The starting design is a 116-residue nanobody that finds no well-defined position on its target, a MaoC domain dehydratase from Sulfolobaceae. All structures and effects on binding here are computed from a model's assessment of the interface, not measured.

Target sequence: MEYKVGYKFTTKRRTITDADIILFAGLTGDWHPAHLDDIYAKNSIFGKRVAHGFLTLSILQGLLAQHKIVEDIIALLGINNVKFKSPVFVGDTIWSECEITDSRESKSRPNNFIVTIHCIGKKQDNSDVLEYEVIELMKY

Starting nanobody: QLQLVESGGGLVQAGGSLRLSCTASGSTFIMGWFRQGPGKEREFVAYIIVESGTTYYADSVKGRFTISRDNAKNTLYLQMNSLKSEDTAVYYCAALAFFNDYDTVWGKGTRVTVSS

Folding the sequences together gives this model.
Amino acid sequence: MEYKVGYKFTTKRRTITDADIILFAGLTGDWHPAHLDDIYAKNSIFGKRVAHGFLTLSILQGLLAQHKIVEDIIALLGINNVKFKSPVFVGDTIWSECEITDSRESKSRPNNFIVTIHCIGKKQDNSDVLEYEVIELMKY
Amino acid sequence: QLQLVESGGGLVQAGGSLRLSCTASGSTFIMGWFRQGPGKEREFVAYIIVESGTTYYADSVKGRFTISRDNAKNTLYLQMNSLKSEDTAVYYCAALAFFNDYDTVWGKGTRVTVSS
Repeated sequence: MEYKVGYKFTTKRRTITDADIILFAGLTGDWHPAHLDDIYAKNSIFGKRVAHGFLTLSILQGLLAQHKIVEDIIALLGINNVKFKSPVFVGDTIWSECEITDSRESKSRPNNFIVTIHCIGKKQDNSDVLEYEVIELMKY
Repeated sequence: QLQLVESGGGLVQAGGSLRLSCTASGSTFIMGWFRQGPGKEREFVAYIIVESGTTYYADSVKGRFTISRDNAKNTLYLQMNSLKSEDTAVYYCAALAFFNDYDTVWGKGTRVTVSS
């Protein structure tokens, strides 16, 4: 697959559910009441329970992993410049709009490419929820 | 260390308008308004995400209240129109200073009384 700088694509969408928040808390141990306690969250600035920032990032990465452009991934090398821009709540539908911003052949691994993908996570009102950049080792 | 100072409360007749202000002493990630009416629990009114300008409103105030912010003055506003007696409350400014900061910082409140 050719990894052309400037190639733009959009991931599939996914709706965030209460089950996602509960499962993520159980998996990660992040039981903070902002995510799990309606009484606590009602008295927070959000006025209701909010999804973990890392849950949102994890789901967006999962949607990216389903995209054809990354089907030949060898390894995720890094994540850069993660910015949480808006809260995500139960019922929000999220996706990413992405662009390949760098692509170079690996000097230590011929026929492998180090690809940088810049993504903006969106929700249904087209607002930005998260900005992130992934660096991936890809086979050609 | 983040401090919030509200102003602009007062007495107003039903149907009238009032603008509340809240000045923050430091940087904020999210700012918002809560209110507590006589004999009631404190309830959410509105918030704004400082960087993006994205807003959210409680259903009871949607269409009547507008939250906004002056970035240069580090000041949050609540424009309250078509005021009702049910809007009578102490209005509290609230903020989060940092991303992933779960501790909401509260102002001391400013009283709004809507007479019929």

Numbering runs sequentially along each chain and follows no antibody scheme. Each mutant is built on and compared with the template, the best design so far.

The first mutant changes G to Y at position 32 and F to M at position 99, and is predicted to be deleterious. Position 32 lies in the framework strand after the first binding loop, and position 99 in the third loop. Neither design docks reliably, so contacts cannot explain the loss.

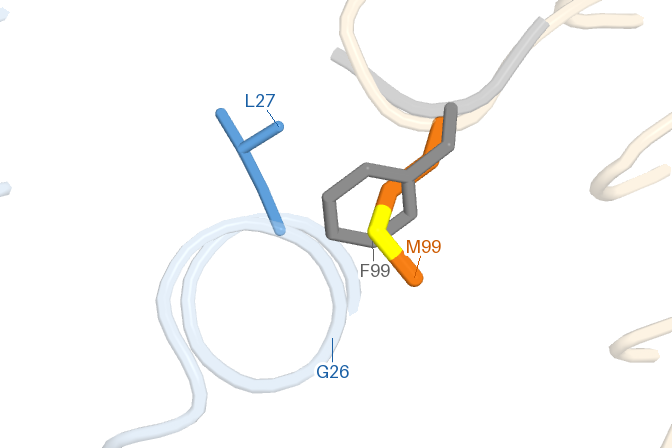
F to M at position 99 near target G26 and L27, with the old binder laid onto the new pose, the old side chain gray, the new one orange and target residues blue. Dashes in these pictures mark polar contacts in a single prediction; the text counts only contacts that most of the models share.

Changing G to I at position 32 and Y to N at position 102 also underperforms in silico. The framework gains a branched side chain and the third loop loses an aromatic ring, while the placement stays uncertain.

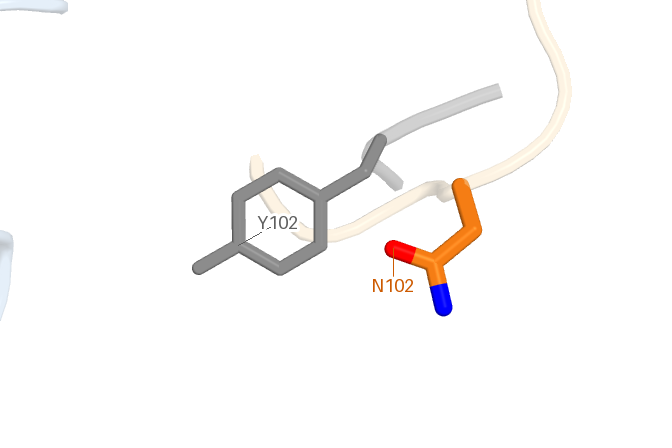
Y to N at position 102, with the old binder laid onto the new pose and no target residue near enough to draw.

With G to D at position 32 and A to L at position 95, the nanobody is less likely to bind, by the model. There is no dependable interface to inspect, though added charge and bulk may fit poorly near the base of the third loop.

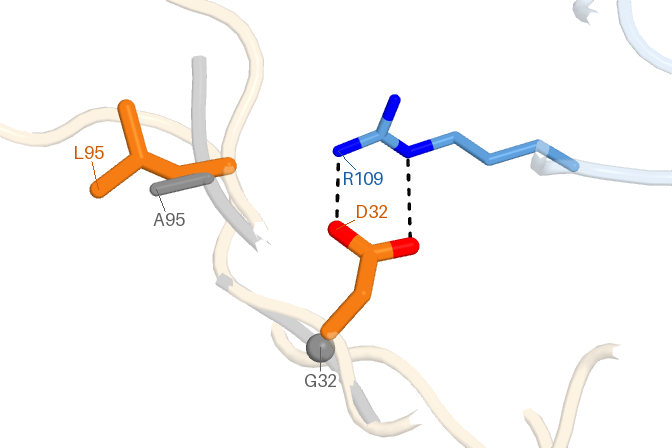
G to D at position 32 and A to L at position 95, with target R109 and the old binder laid onto the new pose.

The pairing of G to A at position 32 with Y to R at position 102 is predicted to be neutral. Alanine adds only a methyl group and may be easier to accommodate than larger residues, although the arginine could be masking a cost. Docking remains unresolved, and neither substitution is kept.

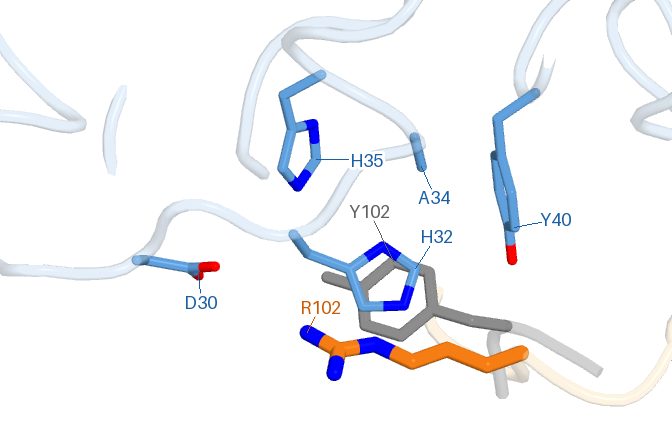
Y to R at position 102, with target D30, H32, A34, H35 and Y40.

A mutant with G to F at position 32 and Y to V at position 47 underperforms in silico. It adds a ring at one framework site and removes one from another, without settling on the target.

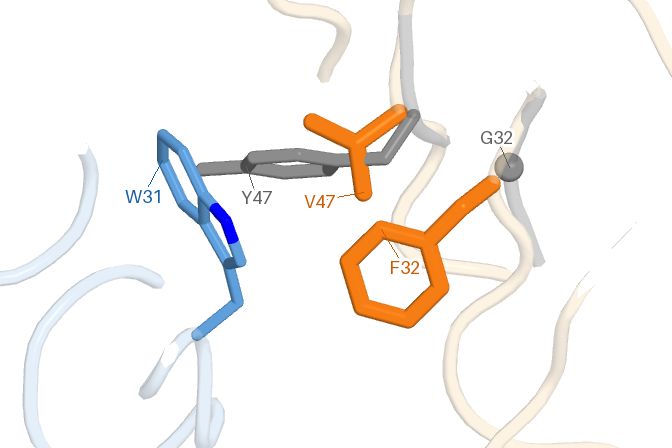
Y to V at position 47 and G to F at position 32, with target W31 and the old binder laid onto the new pose.

Together, Y to K at position 47, S to R at position 52 and F to M at position 99 are predicted to be deleterious. The added positive charge in and near the second loop brings no trustworthy contacts, and the starting design remains the template.

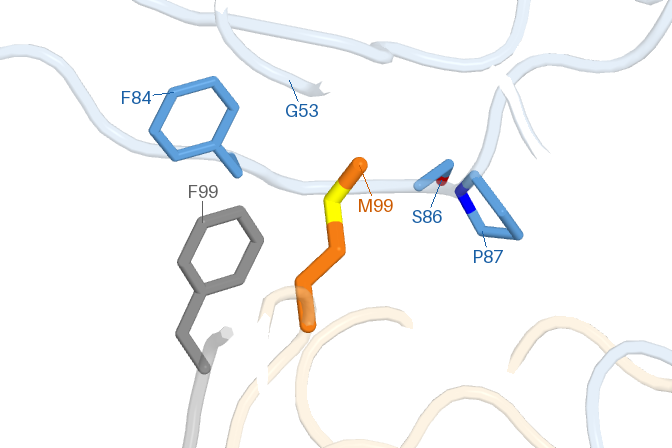
F to M at position 99, with target G53, F84, S86 and P87.

Substituting I to V at position 30 and T to R at position 54 is predicted to be beneficial, and the nanobody now takes a defined position. In its first loop, V30 rests against the hydrophobic target pair I45 and F46. In the second, R54 forms a salt bridge with target D125, hydrogen bonds to its backbone and lies against target S127. Arginine offers reach and charge that threonine lacks, which may anchor the complex, but neither substitution is tested alone. Both enter the template.

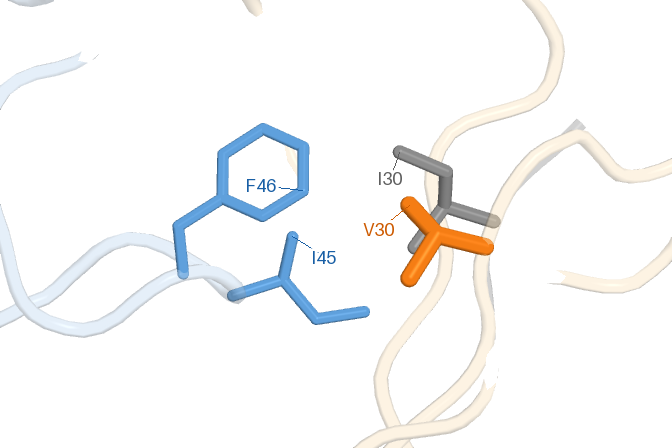
I to V at position 30, with target I45 and F46.

The next mutant, L to N at position 96 and N to L at position 100, outperforms that template in silico. Binder L96 lies against target I45 and F46, whereas N96 keeps only I45. In exchange, position 100 goes from having no consistent partner to meeting target V50, so a leucine may be more useful at this point in the third loop. Elsewhere, binder F44 gains target G47 and binder F99 gains target S86, while binder Y102 loses a backbone hydrogen bond to target Y40. Both substitutions carry forward.

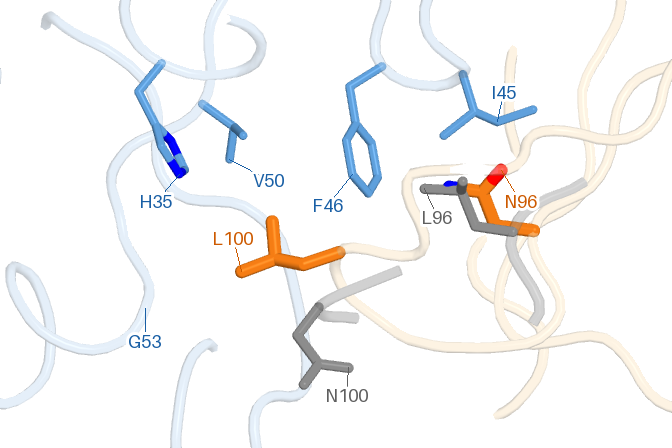
N to L at position 100 and L to N at position 96, with target H35, I45, F46, V50 and G53.

Changing F to L at position 99 and T to P at position 104 leaves predicted binding about the same. Binder F99 covers target F84, S86 and P87; leucine gives up P87 but adds target F46 and K85. Position 104 trades a faint contact with target I45 for one with target N43, and binder Y102 recovers its backbone hydrogen bond to target Y40. A ring at position 99 appears dispensable, but the template is unchanged.

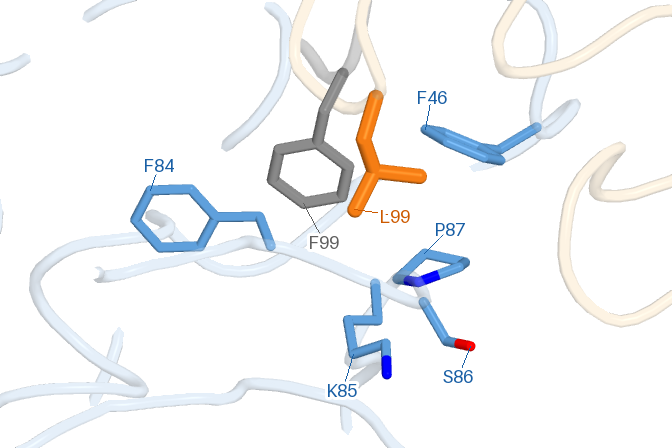
F to L at position 99, with target F46, F84, K85, S86 and P87.

The combination of F to S at position 29, Y to F at position 47 and Y to P at position 56 is predicted to be strongly deleterious. In the template, binder F29 leans on target K85 and binder Y47 on target F46, while binder Y56 has no regular partner. The mutant loses its defined placement altogether. Proline lacks a backbone NH and could disrupt the strand after the second loop, though losing the ring at 29 or the hydroxyl at 47 may also matter.

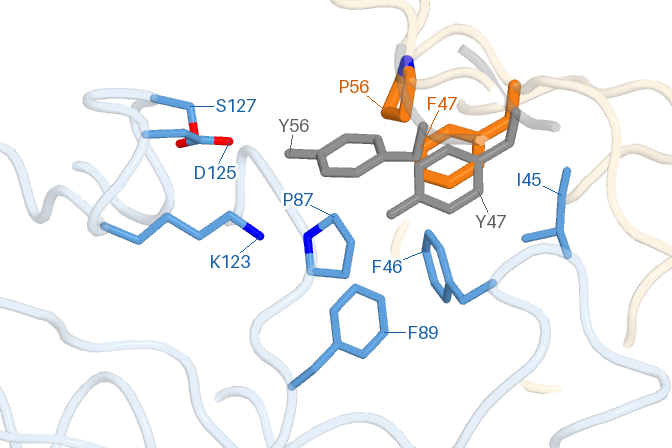
Y to F at position 47 and Y to P at position 56, with target residues including I45, F46, P87, F89 and D125.

With F to E at position 29, F to I at position 99 and Y to H at position 102, the nanobody is far more likely to bind, by the model. Position 29 exchanges its contact with target K85 for a salt bridge to target K83, a sensible match for this lysine-bearing stretch. Binder I99 lies along target F84, K85 and S86, releasing P87. Binder H102 keeps the tyrosine's contact with target H32, drops A34 and makes a backbone hydrogen bond to target Y40. Binder L100 also gains target F84, and binder T104 closes on target I45. The credit cannot be divided, and all three substitutions join the template.

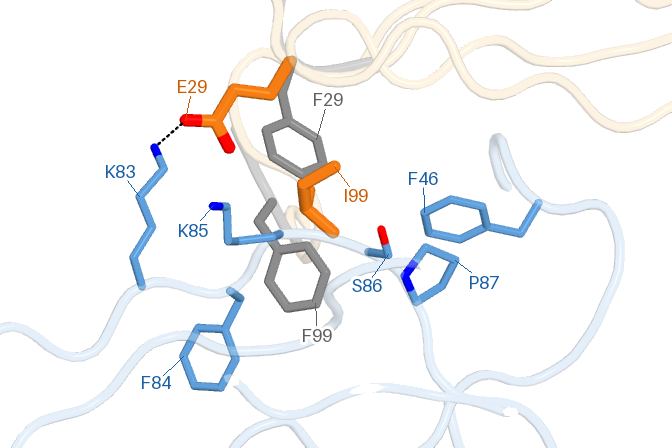
F to I at position 99 and F to E at position 29, with target F46 and K83 through P87.

Introducing G to K at position 32 and Y to K at position 56 underperforms badly in silico. Binder G32 and Y56 only graze target I45 and K48, respectively, yet the mutant no longer docks convincingly. One lysine may crowd a hydrophobic area and the other may be repelled by target K48. Neither is retained.

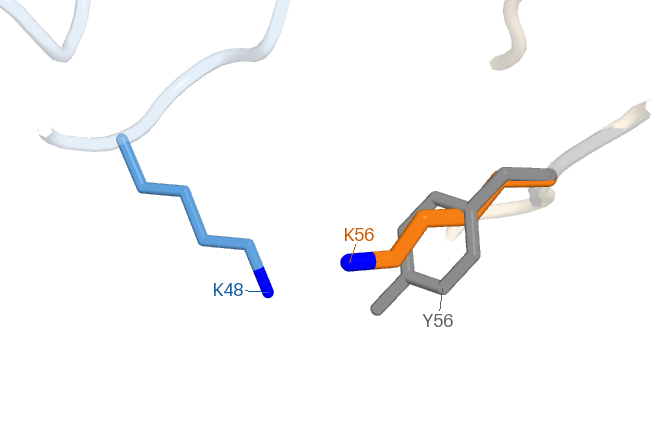
Y to K at position 56 near target K48, with the mutant laid onto the template's pose.

The mutant carrying E to R at position 29 and I to V at position 49 is much less likely to bind, by the model. The salt bridge to target K83 disappears, leaving R29 just brushing target F84, while position 49 keeps the same light contact with target K85, S86 and P87. Binder T104 loses its hold on target I45, and new contacts with target P87, F89 and D125 do not compensate. Charge reversal beside the target's lysines is the likelier cause, although it is not isolated. The template stands.

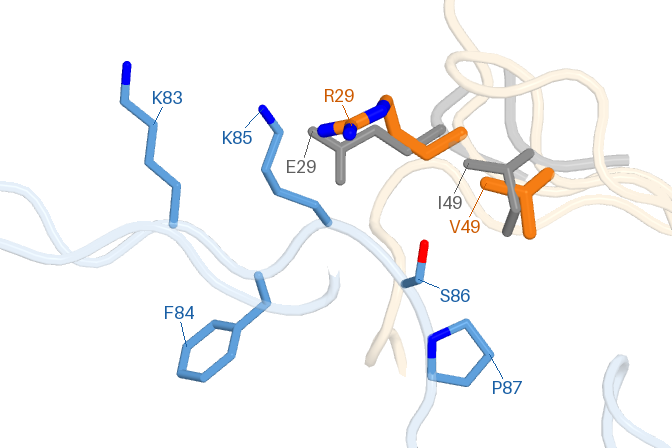
I to V at position 49 and E to R at position 29, with target K83 through P87.

Changing I to P at position 99 and H to Y at position 102 is predicted to be highly deleterious. The placement becomes uncertain, so the contacts of I99 with target F84 through S86, and of H102 with target H32 and Y40, can no longer be traced. Earlier templates dock with Y102, which points suspicion at the proline and its constraint on the loop backbone. Both are discarded.

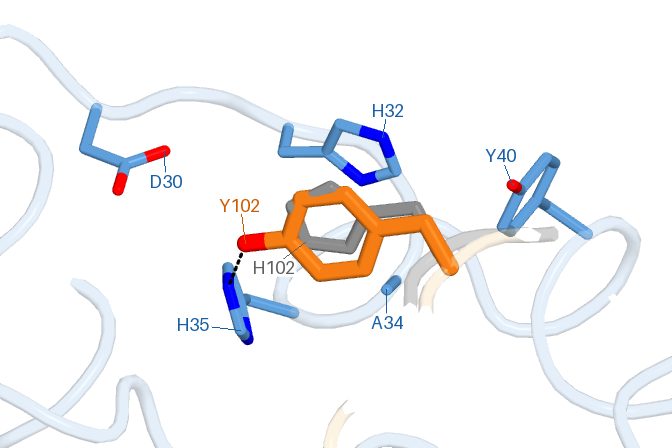
H to Y at position 102, with target D30, H32, A34, H35 and Y40.

On its own, T to P at position 104 is predicted to be beneficial and is kept. Threonine presses against target I45, whereas proline only skims target N43, S44 and I45, and binder V30 loses target F46. The gains lie nearby: binder H102 meets target A34, and binder D103 hydrogen bonds to target Y40. Proline may hold the end of the third loop in a shape that suits these neighbours. The same substitution is neutral when paired with F to L at position 99 on an earlier template, so its value seems to depend on the rest of the loop.

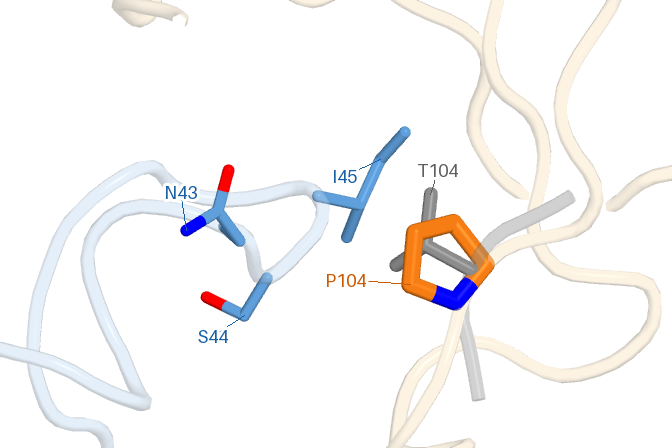
T to P at position 104, with target N43, S44 and I45.

A mutant with M to L at position 31 and Y to M at position 47 underperforms by a wide margin in silico. Just after the binder's first loop, L31 grazes target I45 as the methionine does, and in the framework M47 takes over the tyrosine's contact with target F46. Binder L100 gains target F46, while binder R54 loses target S127. These small shifts do not explain so large a drop, though a flexible methionine may support target F46 less well than a ring. Neither substitution is kept.

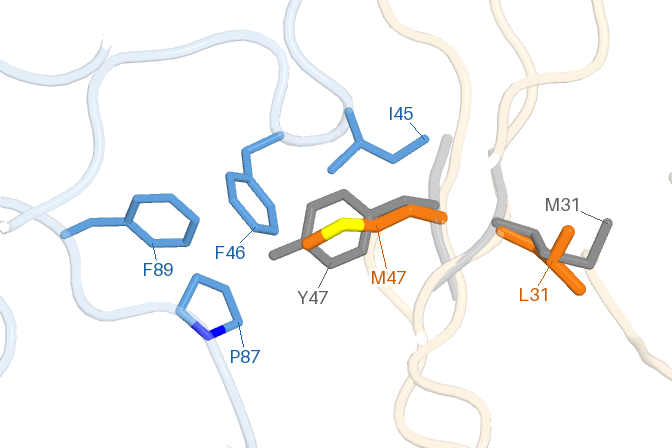
Y to M at position 47 and M to L at position 31, with target I45, F46, P87 and F89.

The best design overall is the template that results from T to P at position 104. It has a confidently modelled interface and far outperforms the start in silico. Its substituted residues are E29, V30, R54, N96, I99, L100, H102 and P104.

Final nanobody: QLQLVESGGGLVQAGGSLRLSCTASGSTEVMGWFRQGPGKEREFVAYIIVESGRTYYADSVKGRFTISRDNAKNTLYLQMNSLKSEDTAVYYCAANAFILDHDPVWGKGTRVTVSS

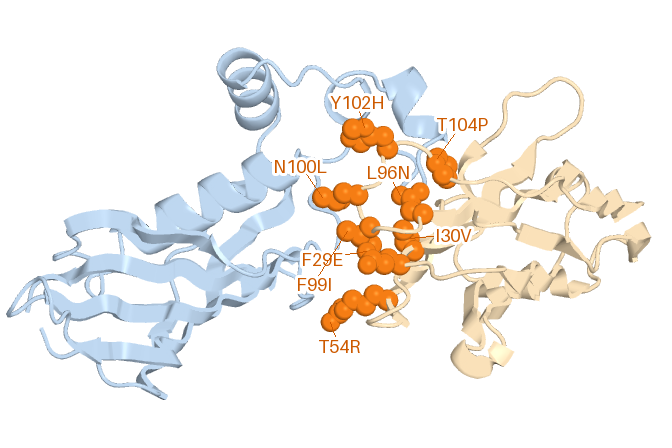
The whole final complex, with the target pale blue, the binder pale orange and side chains that differ from the start as orange spheres.

The predictions favor a binder that covers two largely hydrophobic areas of the target. Around target I45 and F46, they favor binder V30 and N96 alongside the framework aromatics F34, F44 and Y47. Along target F84 through S86, they favor aliphatic side chains at binder positions 99 and 100. Polar partners surround this core: acidic binder E29 and E51 for target K83 and K85, arginines at binder 54 and 42 for target D125 and N43, and binder H102 and D103 for target H32 and Y40, apparently helped by proline at 104.

The predictions disfavor positive charge at binder position 29, anything larger than alanine at 32, replacement of Y47 or Y56, and proline at 99. Each of these warnings comes from mutants with several substitutions, so they mark likely risks without proving individual causes.